A phenylalanine sits on one helix of our target, with isoleucines nearby and acidic residues on either side of this greasy patch. The target is a bacterial AraC family transcriptional regulator, possibly a single domain of it, and the binder is a nanobody.

Target sequence: MSDITSSSLDESFIQKTIKTVEEHIENPQFSVEELSSIIGMSRSNLYNKLMSITGSSPSEFIRIIRLKKSLKLLEKTQMTVAEVAYKVGFNTPKIFTHYFKEEYKMTPTEYRKQKEQSPQS

Starting nanobody: QVQLVESGGGSVQPGESLRLSCQASGRTSDLFSMAWYRQAPGKQRELVARIVFDSFIRYGDSAWGRFTISRDNTRNTVYLQMTSLNVEDTAVYYCNGRKRPSPNSNELENYWGRGTQVTVSS

The two are predicted to dock like this:
Amino acid sequence: MSDITSSSLDESFIQKTIKTVEEHIENPQFSVEELSSIIGMSRSNLYNKLMSITGSSPSEFIRIIRLKKSLKLLEKTQMTVAEVAYKVGFNTPKIFTHYFKEEYKMTPTEYRKQKEQSPQS
Amino acid sequence: QVQLVESGGGSVQPGESLRLSCQASGRTSDLFSMAWYRQAPGKQRELVARIVFDSFIRYGDSAWGRFTISRDNTRNTVYLQMTSLNVEDTAVYYCNGRKRPSPNSNELENYWGRGTQVTVSS
């Protein structure tokens, strides 16, 4: 039995928080308010804990998880960009493409083309 | 006490690749986060990439698509694979490690390596 440590408590928190976001990933109405409610923390405490552990606000955390999931869909499926956008919880493909470009400095279409030309990473 | 030692820096031409390594030693069991930062002459130190446990990765603005962070917990080592290097990537690259000293503390302990120089020039 390993001892309970600061690291193990932080890891448990992060795993639960990621799992919660992933379980609601397709719902564009899923927000920081809903995440904080499910996790059982005030919005302020959630902000402070996510910032200290990850360097991300809760809204950034949710968006990063959605965008990361979209990379796998773009690589592993034939879904259109619009289908990917909805599958990962964006209201529109335009909003998805905006945030995808902001995060990755290329469009989803460009990303897919890049991965088709390279061996898998 | 944790010690971080970077390696893998050097001089390369634009378009080439480098792989940086950072080995952690000492009381490493509670390091929850490992990261790479860089500082170019005359600029502020900036995040390049952070890995939190094996669960969450955040990249800095300049690292997208070209740099990949990974972690080997059996060797207490974090890597930065850098590709398509350009002259603007010239900097000292620093390894960072973070612990929380107790479960109830809001404060974090930060550990820094001495850095490894990366120079990209033709």

Nothing here was measured: structures and binding outcomes alike were predictions. Numbering runs sequentially along each chain rather than by an antibody scheme. Each variant was built on the best design so far, which we will call the parent.

## Positions 32, 53 and 56

We begin with F to M at position 32 in CDR1, and F to I at positions 53 and 56 in CDR2. Binder F32 had rested on target I53, binder F53 on target S7, D10 and E11, and binder F56 on target T54, F61 and I64.

Next to the parent, this variant was predicted to bind worse, and it was dropped. The pose shifted: binder M32 added target D10 and E11, binder I53 moved to target I14 and Q15, and binder I56 lay on target I18 and F61. Binder R58 lost its salt bridge to target E60 and found E103. The flat rings may have helped set the nanobody's position.

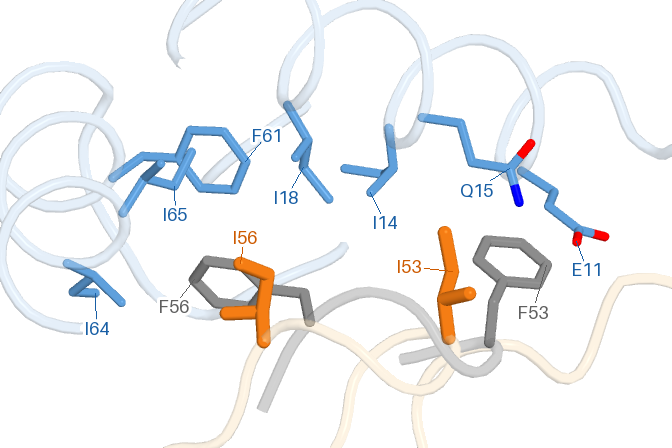
F to I at positions 53 and 56 near target E11, I14, Q15, I18 and F61, with old side chains gray, new ones orange and target residues blue. Here and below, any dashes link polar atoms that lie close in one sampled model; only those that persist from model to model count as bonds in the text.

## Positions 33 and 106

Next came S to A at position 33 and N to L at position 106, in CDR3. Neither old residue had a steady contact.

The changes seemed to do nothing for predicted binding, and the parent stayed. Neither new side chain engaged the target steadily, which may explain the indifference.

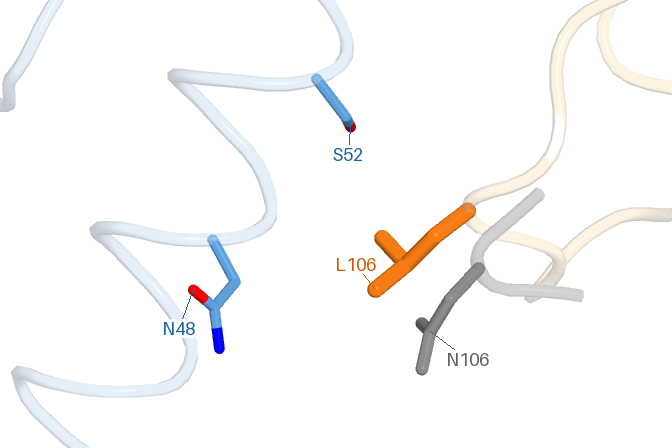
N to L at position 106, with target N48 and S52.

## Positions 32 and 98

This variant combined F to I at position 32 with R to Q at position 98. Binder F32 had packed against target I53, while binder R98 only grazed target S52.

With these changes introduced, binding was predicted to improve, and the variant became the parent. Binder I32 lay against target D10, Q98 brushed target S52 and I53, and framework R75 gained a salt bridge to target E11. A smaller side chain may have let the nanobody settle differently, but we cannot credit either change alone.

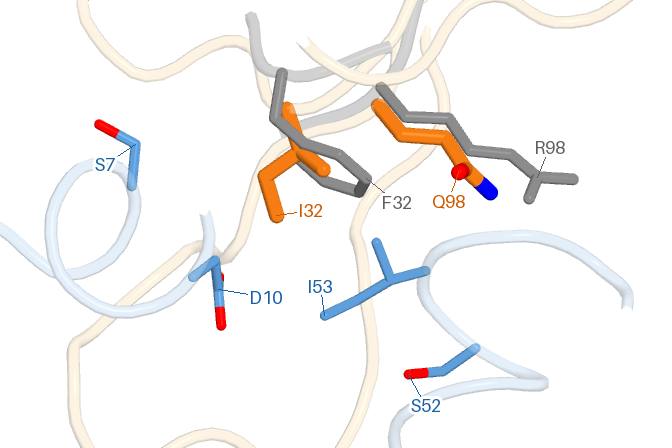
F to I at position 32 and R to Q at position 98, with target S7, D10, S52 and I53.

## Position 101

Here the change was P to A at position 101, a CDR3 residue with no steady contact.

The alanine variant was predicted to bind better than the parent and replaced it. A101 made no steady contact either, although binder I32 moved from target D10 to target I53. The contacts do not explain the gain; perhaps removing proline's ring relaxed the loop.

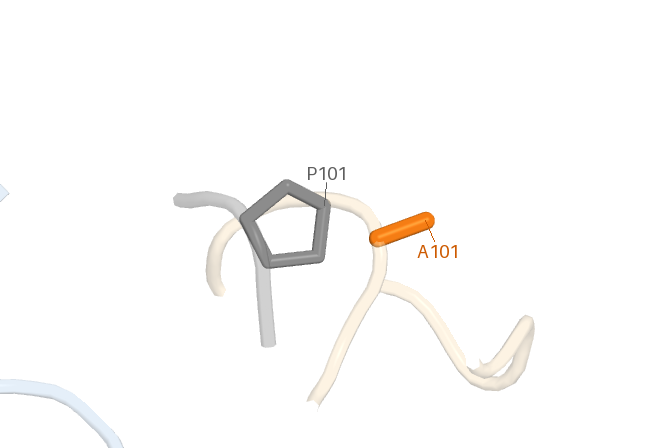
P to A at position 101, with no target residue close enough to draw.

## Positions 53 and 55

Then came F to W at position 53 and S to D at position 55. Binder F53 had covered target D10 and E11, and binder S55 had skimmed target I14, Q15 and I18.

The pair seemed to hurt predicted binding badly and was discarded. W53 kept both contacts and added target I14, but D55 placed a negative charge near target E11. Repulsion was a plausible cause, though the larger ring may have contributed.

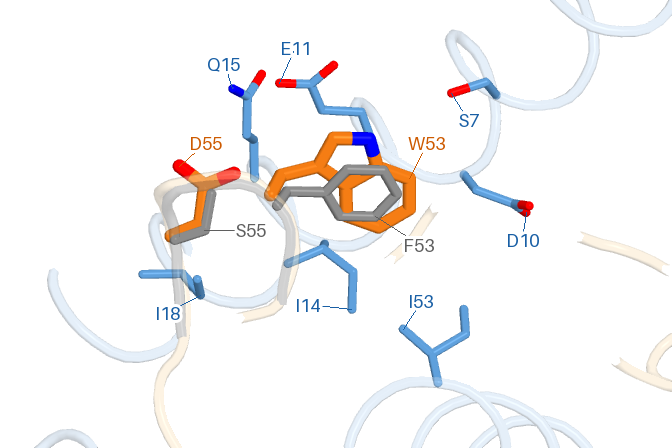
F to W at position 53 and S to D at position 55, with target D10, E11, I14, Q15 and I18.

## Positions 100 and 106

This variant carried R to K at position 100 and N to S at position 106. Binder R100 had formed a salt bridge with target D10, and binder N106 had lightly touched target N48, K49 and S52.

With both introduced, binding was expected to weaken, so the parent stayed. K100 preserved the salt bridge, while S106 only grazed target S52. Arginine's broader hydrogen-bonding group may have mattered, or the extra reach at 106.

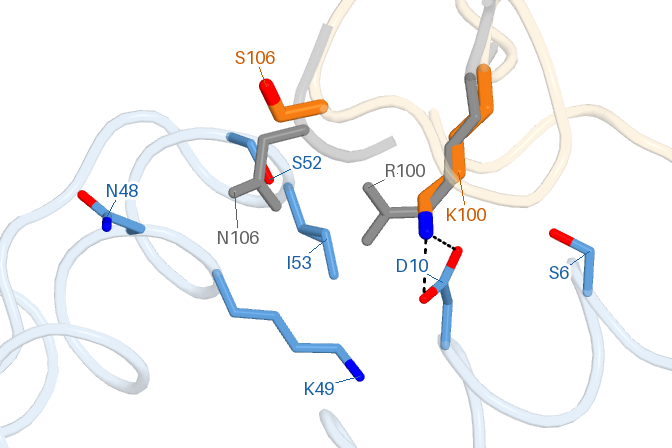
R to K at position 100 and N to S at position 106, with target D10, N48, K49 and S52.

## Positions 53, 55 and 58

Now take F to G at position 53, S to T at position 55 and R to W at position 58. Binder F53 had lain on target D10 and E11, and S55 had barely reached the target. Binder R58 had hydrogen-bonded to target S56 and paired with E60.

Beside the parent, the variant was predicted to bind far worse and was dropped. No reliable pose emerged. Removing a ring and a salt bridge together probably cost too much.

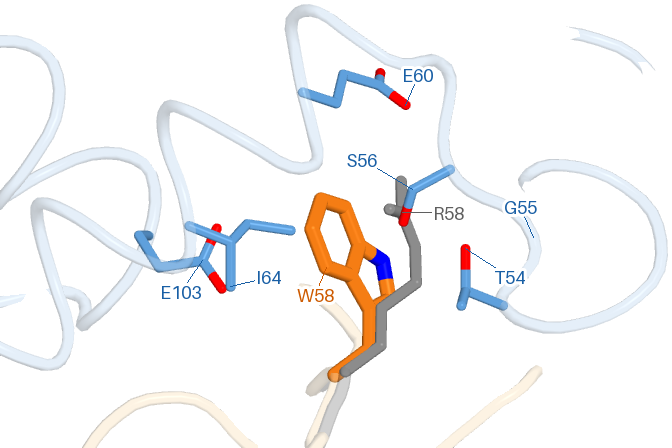
R to W at position 58, laid onto the parent's pose, with target S56, E60 and I64.

## Position 53

Consider F to V at position 53 alone, where the ring had packed against target D10 and E11.

This change seemed to hurt predicted binding severely and was not kept. V53 touched target E11 and I14 but no longer D10. Phenylalanine's broad face probably fitted this stretch of helix in a way that a short, branched side chain could not.

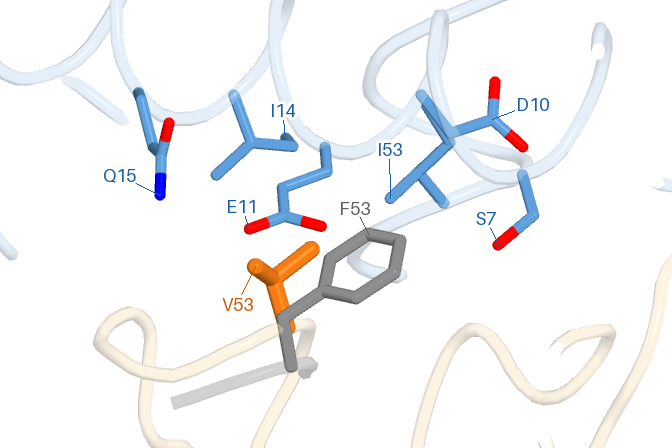
F to V at position 53, with target D10, E11 and I14.

## Positions 30 and 55

Next were D to P at position 30 and S to P at position 55. Binder D30 had just brushed target S7, and binder S55 target I14, Q15 and I18.

With the prolines introduced, predicted binding weakened greatly, and the parent stayed. P30 packed and hydrogen-bonded against target S7, and P55 met target I64 and K68. However, binder F53 left target D10, and binder R75 lost target E11. Stiffer loops may have bought new contacts at the expense of better ones.

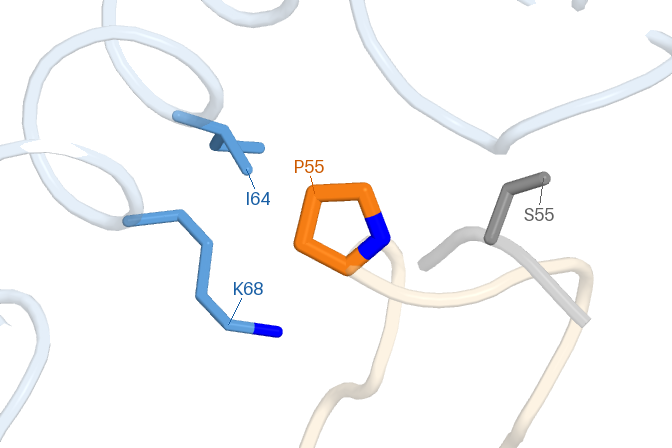
S to P at position 55, with the parent laid onto the new pose, near target I64 and K68.

## Positions 56 and 58

This variant paired F to Q at position 56 with R to Y at position 58. Binder F56 had nestled against target T54, F61 and I64, and binder R58 had engaged target S56 and E60.

Against the parent, it was predicted to bind far worse, and it was discarded. It could not be placed with confidence. Polar glutamine presumably suited the greasy patch poorly, and tyrosine offered no charge for target E60.

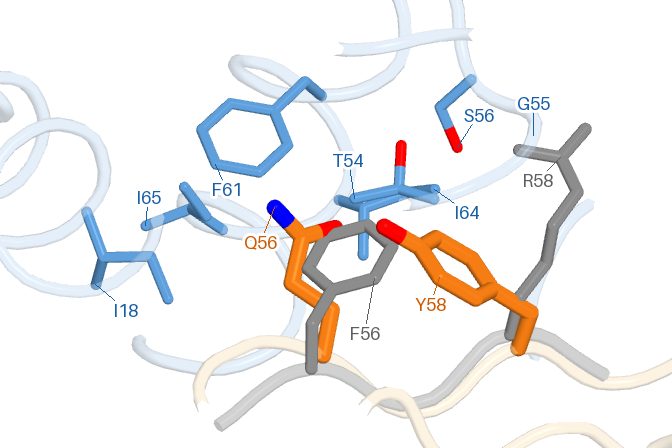
F to Q at position 56 and R to Y at position 58, laid onto the parent's pose, with target T54, S56, F61 and I64.

## Positions 55 and 58

Then came S to Q at position 55 and R to N at position 58. Binder S55 had skimmed the helix around target Q15, while R58 had bonded to target S56 and E60.

The changes seemed to hurt predicted binding and were dropped. Q55 packed against target Q15, and N58 hydrogen-bonded to the backbone of target T54. The missing salt bridge was a likely cost, as in the other variants that replaced R58.

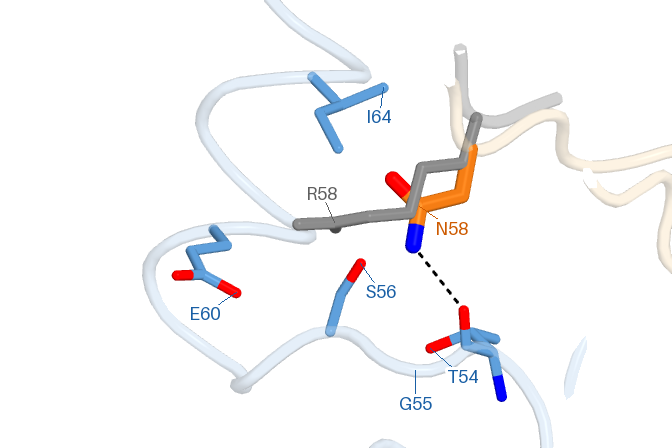
R to N at position 58, with target T54, S56 and E60.

## Position 55

Here we had only S to N at position 55, where serine had grazed target I14, Q15 and I18.

With asparagine introduced, binding was expected to stay about the same, so serine remained. N55 packed against target I14. This position apparently had room for a modest, neutral side chain but gained little from it.

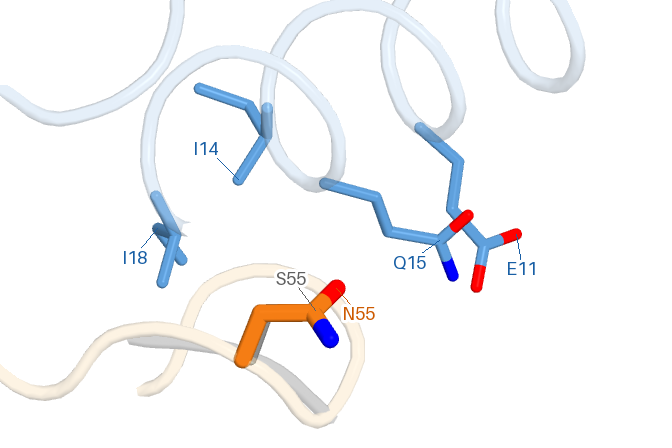
S to N at position 55, with target E11, I14, Q15 and I18.

## Positions 33, 103 and 106

This variant combined S to A at position 33, P to R at position 103 and N to L at position 106. Binder S33 and P103 had no steady contacts, and N106 had brushed target N48, K49 and S52.

Next to the parent, it was predicted to bind better, and it became the new parent. A33 and R103 made no steady contact, but L106 packed against target N48 and S52, with a backbone hydrogen bond to S52. Binder R50 bonded to the backbone of target I53, and binder R58 added target I64 and E103. The changes at 33 and 106 had been neutral earlier, so the new arginine or the intervening changes may have helped seat the leucine.

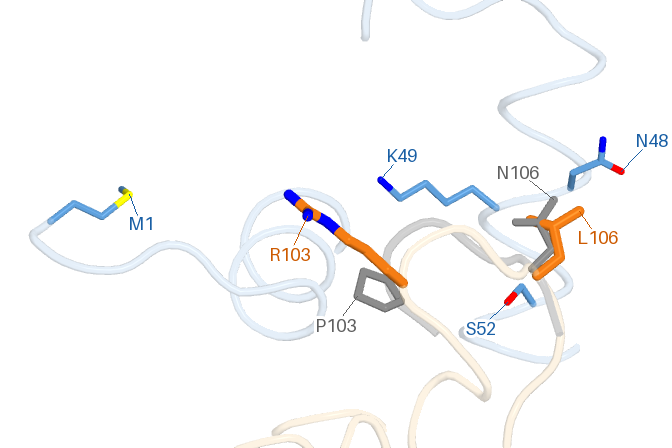
P to R at position 103 and N to L at position 106, with target N48, K49 and S52.

## Position 32

Next was I to G at position 32, where isoleucine only lightly touched target D10 and I53.

The change seemed to hurt predicted binding greatly and was not kept. G32 barely reached target S7. Binder R50, W64 and R75 lost their contacts with target I53, K105 and E11, respectively, and binder D54 came near the like-charged E11. Isoleucine may have braced the loop, which flexible glycine could not do.

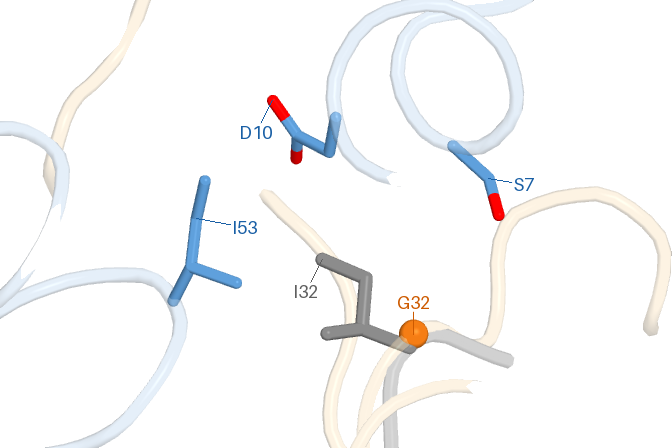
I to G at position 32, with target S7, D10 and I53.

## Positions 98 and 106

Now take Q to R at position 98 and L to N at position 106, both restoring starting residues. Binder Q98 had no steady contact, while L106 had lain against target N48 and S52.

With these introduced, binding was predicted to weaken sharply, and the parent stayed. R98 hydrogen-bonded to the backbone of target S52, but N106 only grazed that residue. Binder R50 lost its bond to target I53, and binder R58 its bridge to target E103. Lost leucine packing was a plausible cause, though the returning arginine may have shared the blame.

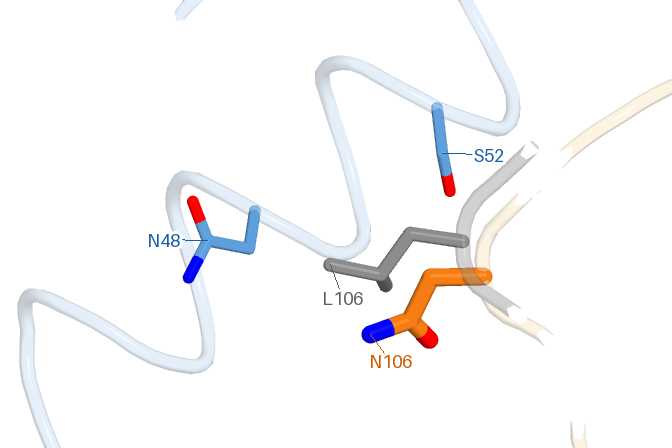
L to N at position 106, with target N48 and S52.

## Position 31

Consider L to I at position 31, a CDR1 residue without steady target contact.

Compared with the parent, the variant was predicted to bind about equally well, and it was not adopted. I31 also stayed off the target, so this conservative swap probably had little to disturb.

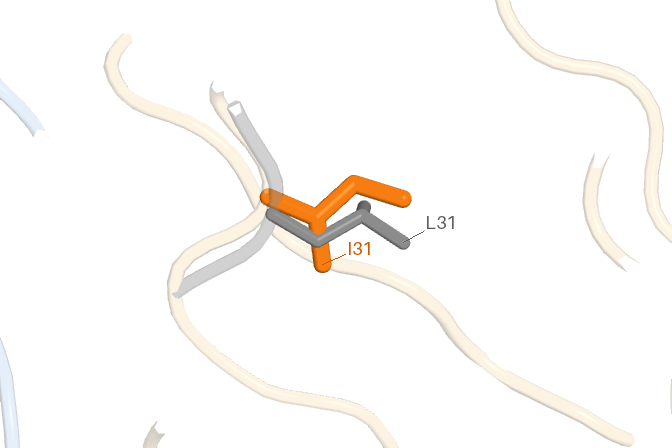
L to I at position 31, with no target residue close enough to draw.

## What this target wants

The best design carried I32, A33, Q98, A101, R103 and L106. It was predicted to bind far better than the start, with a confidently modelled interface.

Final nanobody: QVQLVESGGGSVQPGESLRLSCQASGRTSDLIAMAWYRQAPGKQRELVARIVFDSFIRYGDSAWGRFTISRDNTRNTVYLQMTSLNVEDTAVYYCNGQKRASRNSLELENYWGRGTQVTVSS

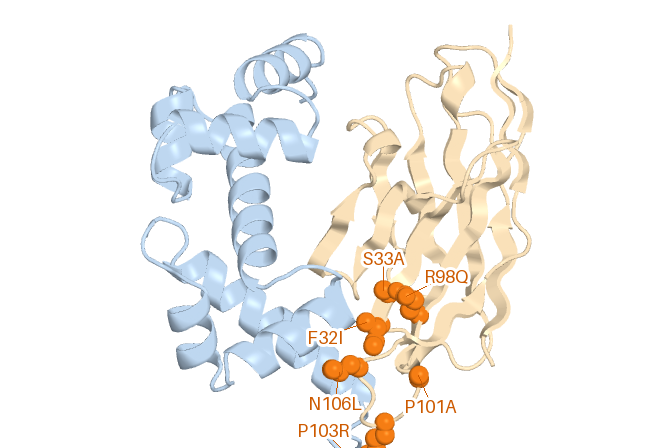
The final complex, with the target pale blue, the binder pale orange and side chains that differ from the start as orange spheres.

The predictions favored two phenylalanines in CDR2: binder F53 across target S7, D10 and E11, and binder F56 against target T54, F61 and I64. Around them, they favored arginines facing acids, with binder R58 at target E60 and E103, R100 at target D10, and R75 at target E11. Framework D61 and W64 also met target K105.

They further favored an aliphatic side chain at binder position 32, no proline at 101 and, in the final setting, leucine at 106 against target N48 and S52. Position 55 tolerated serine or asparagine. The clearest things to avoid were valine at 53 and glycine at 32. Combined changes also argued against replacing F56 or R58, putting an acid near target E11, or placing prolines at 30 and 55.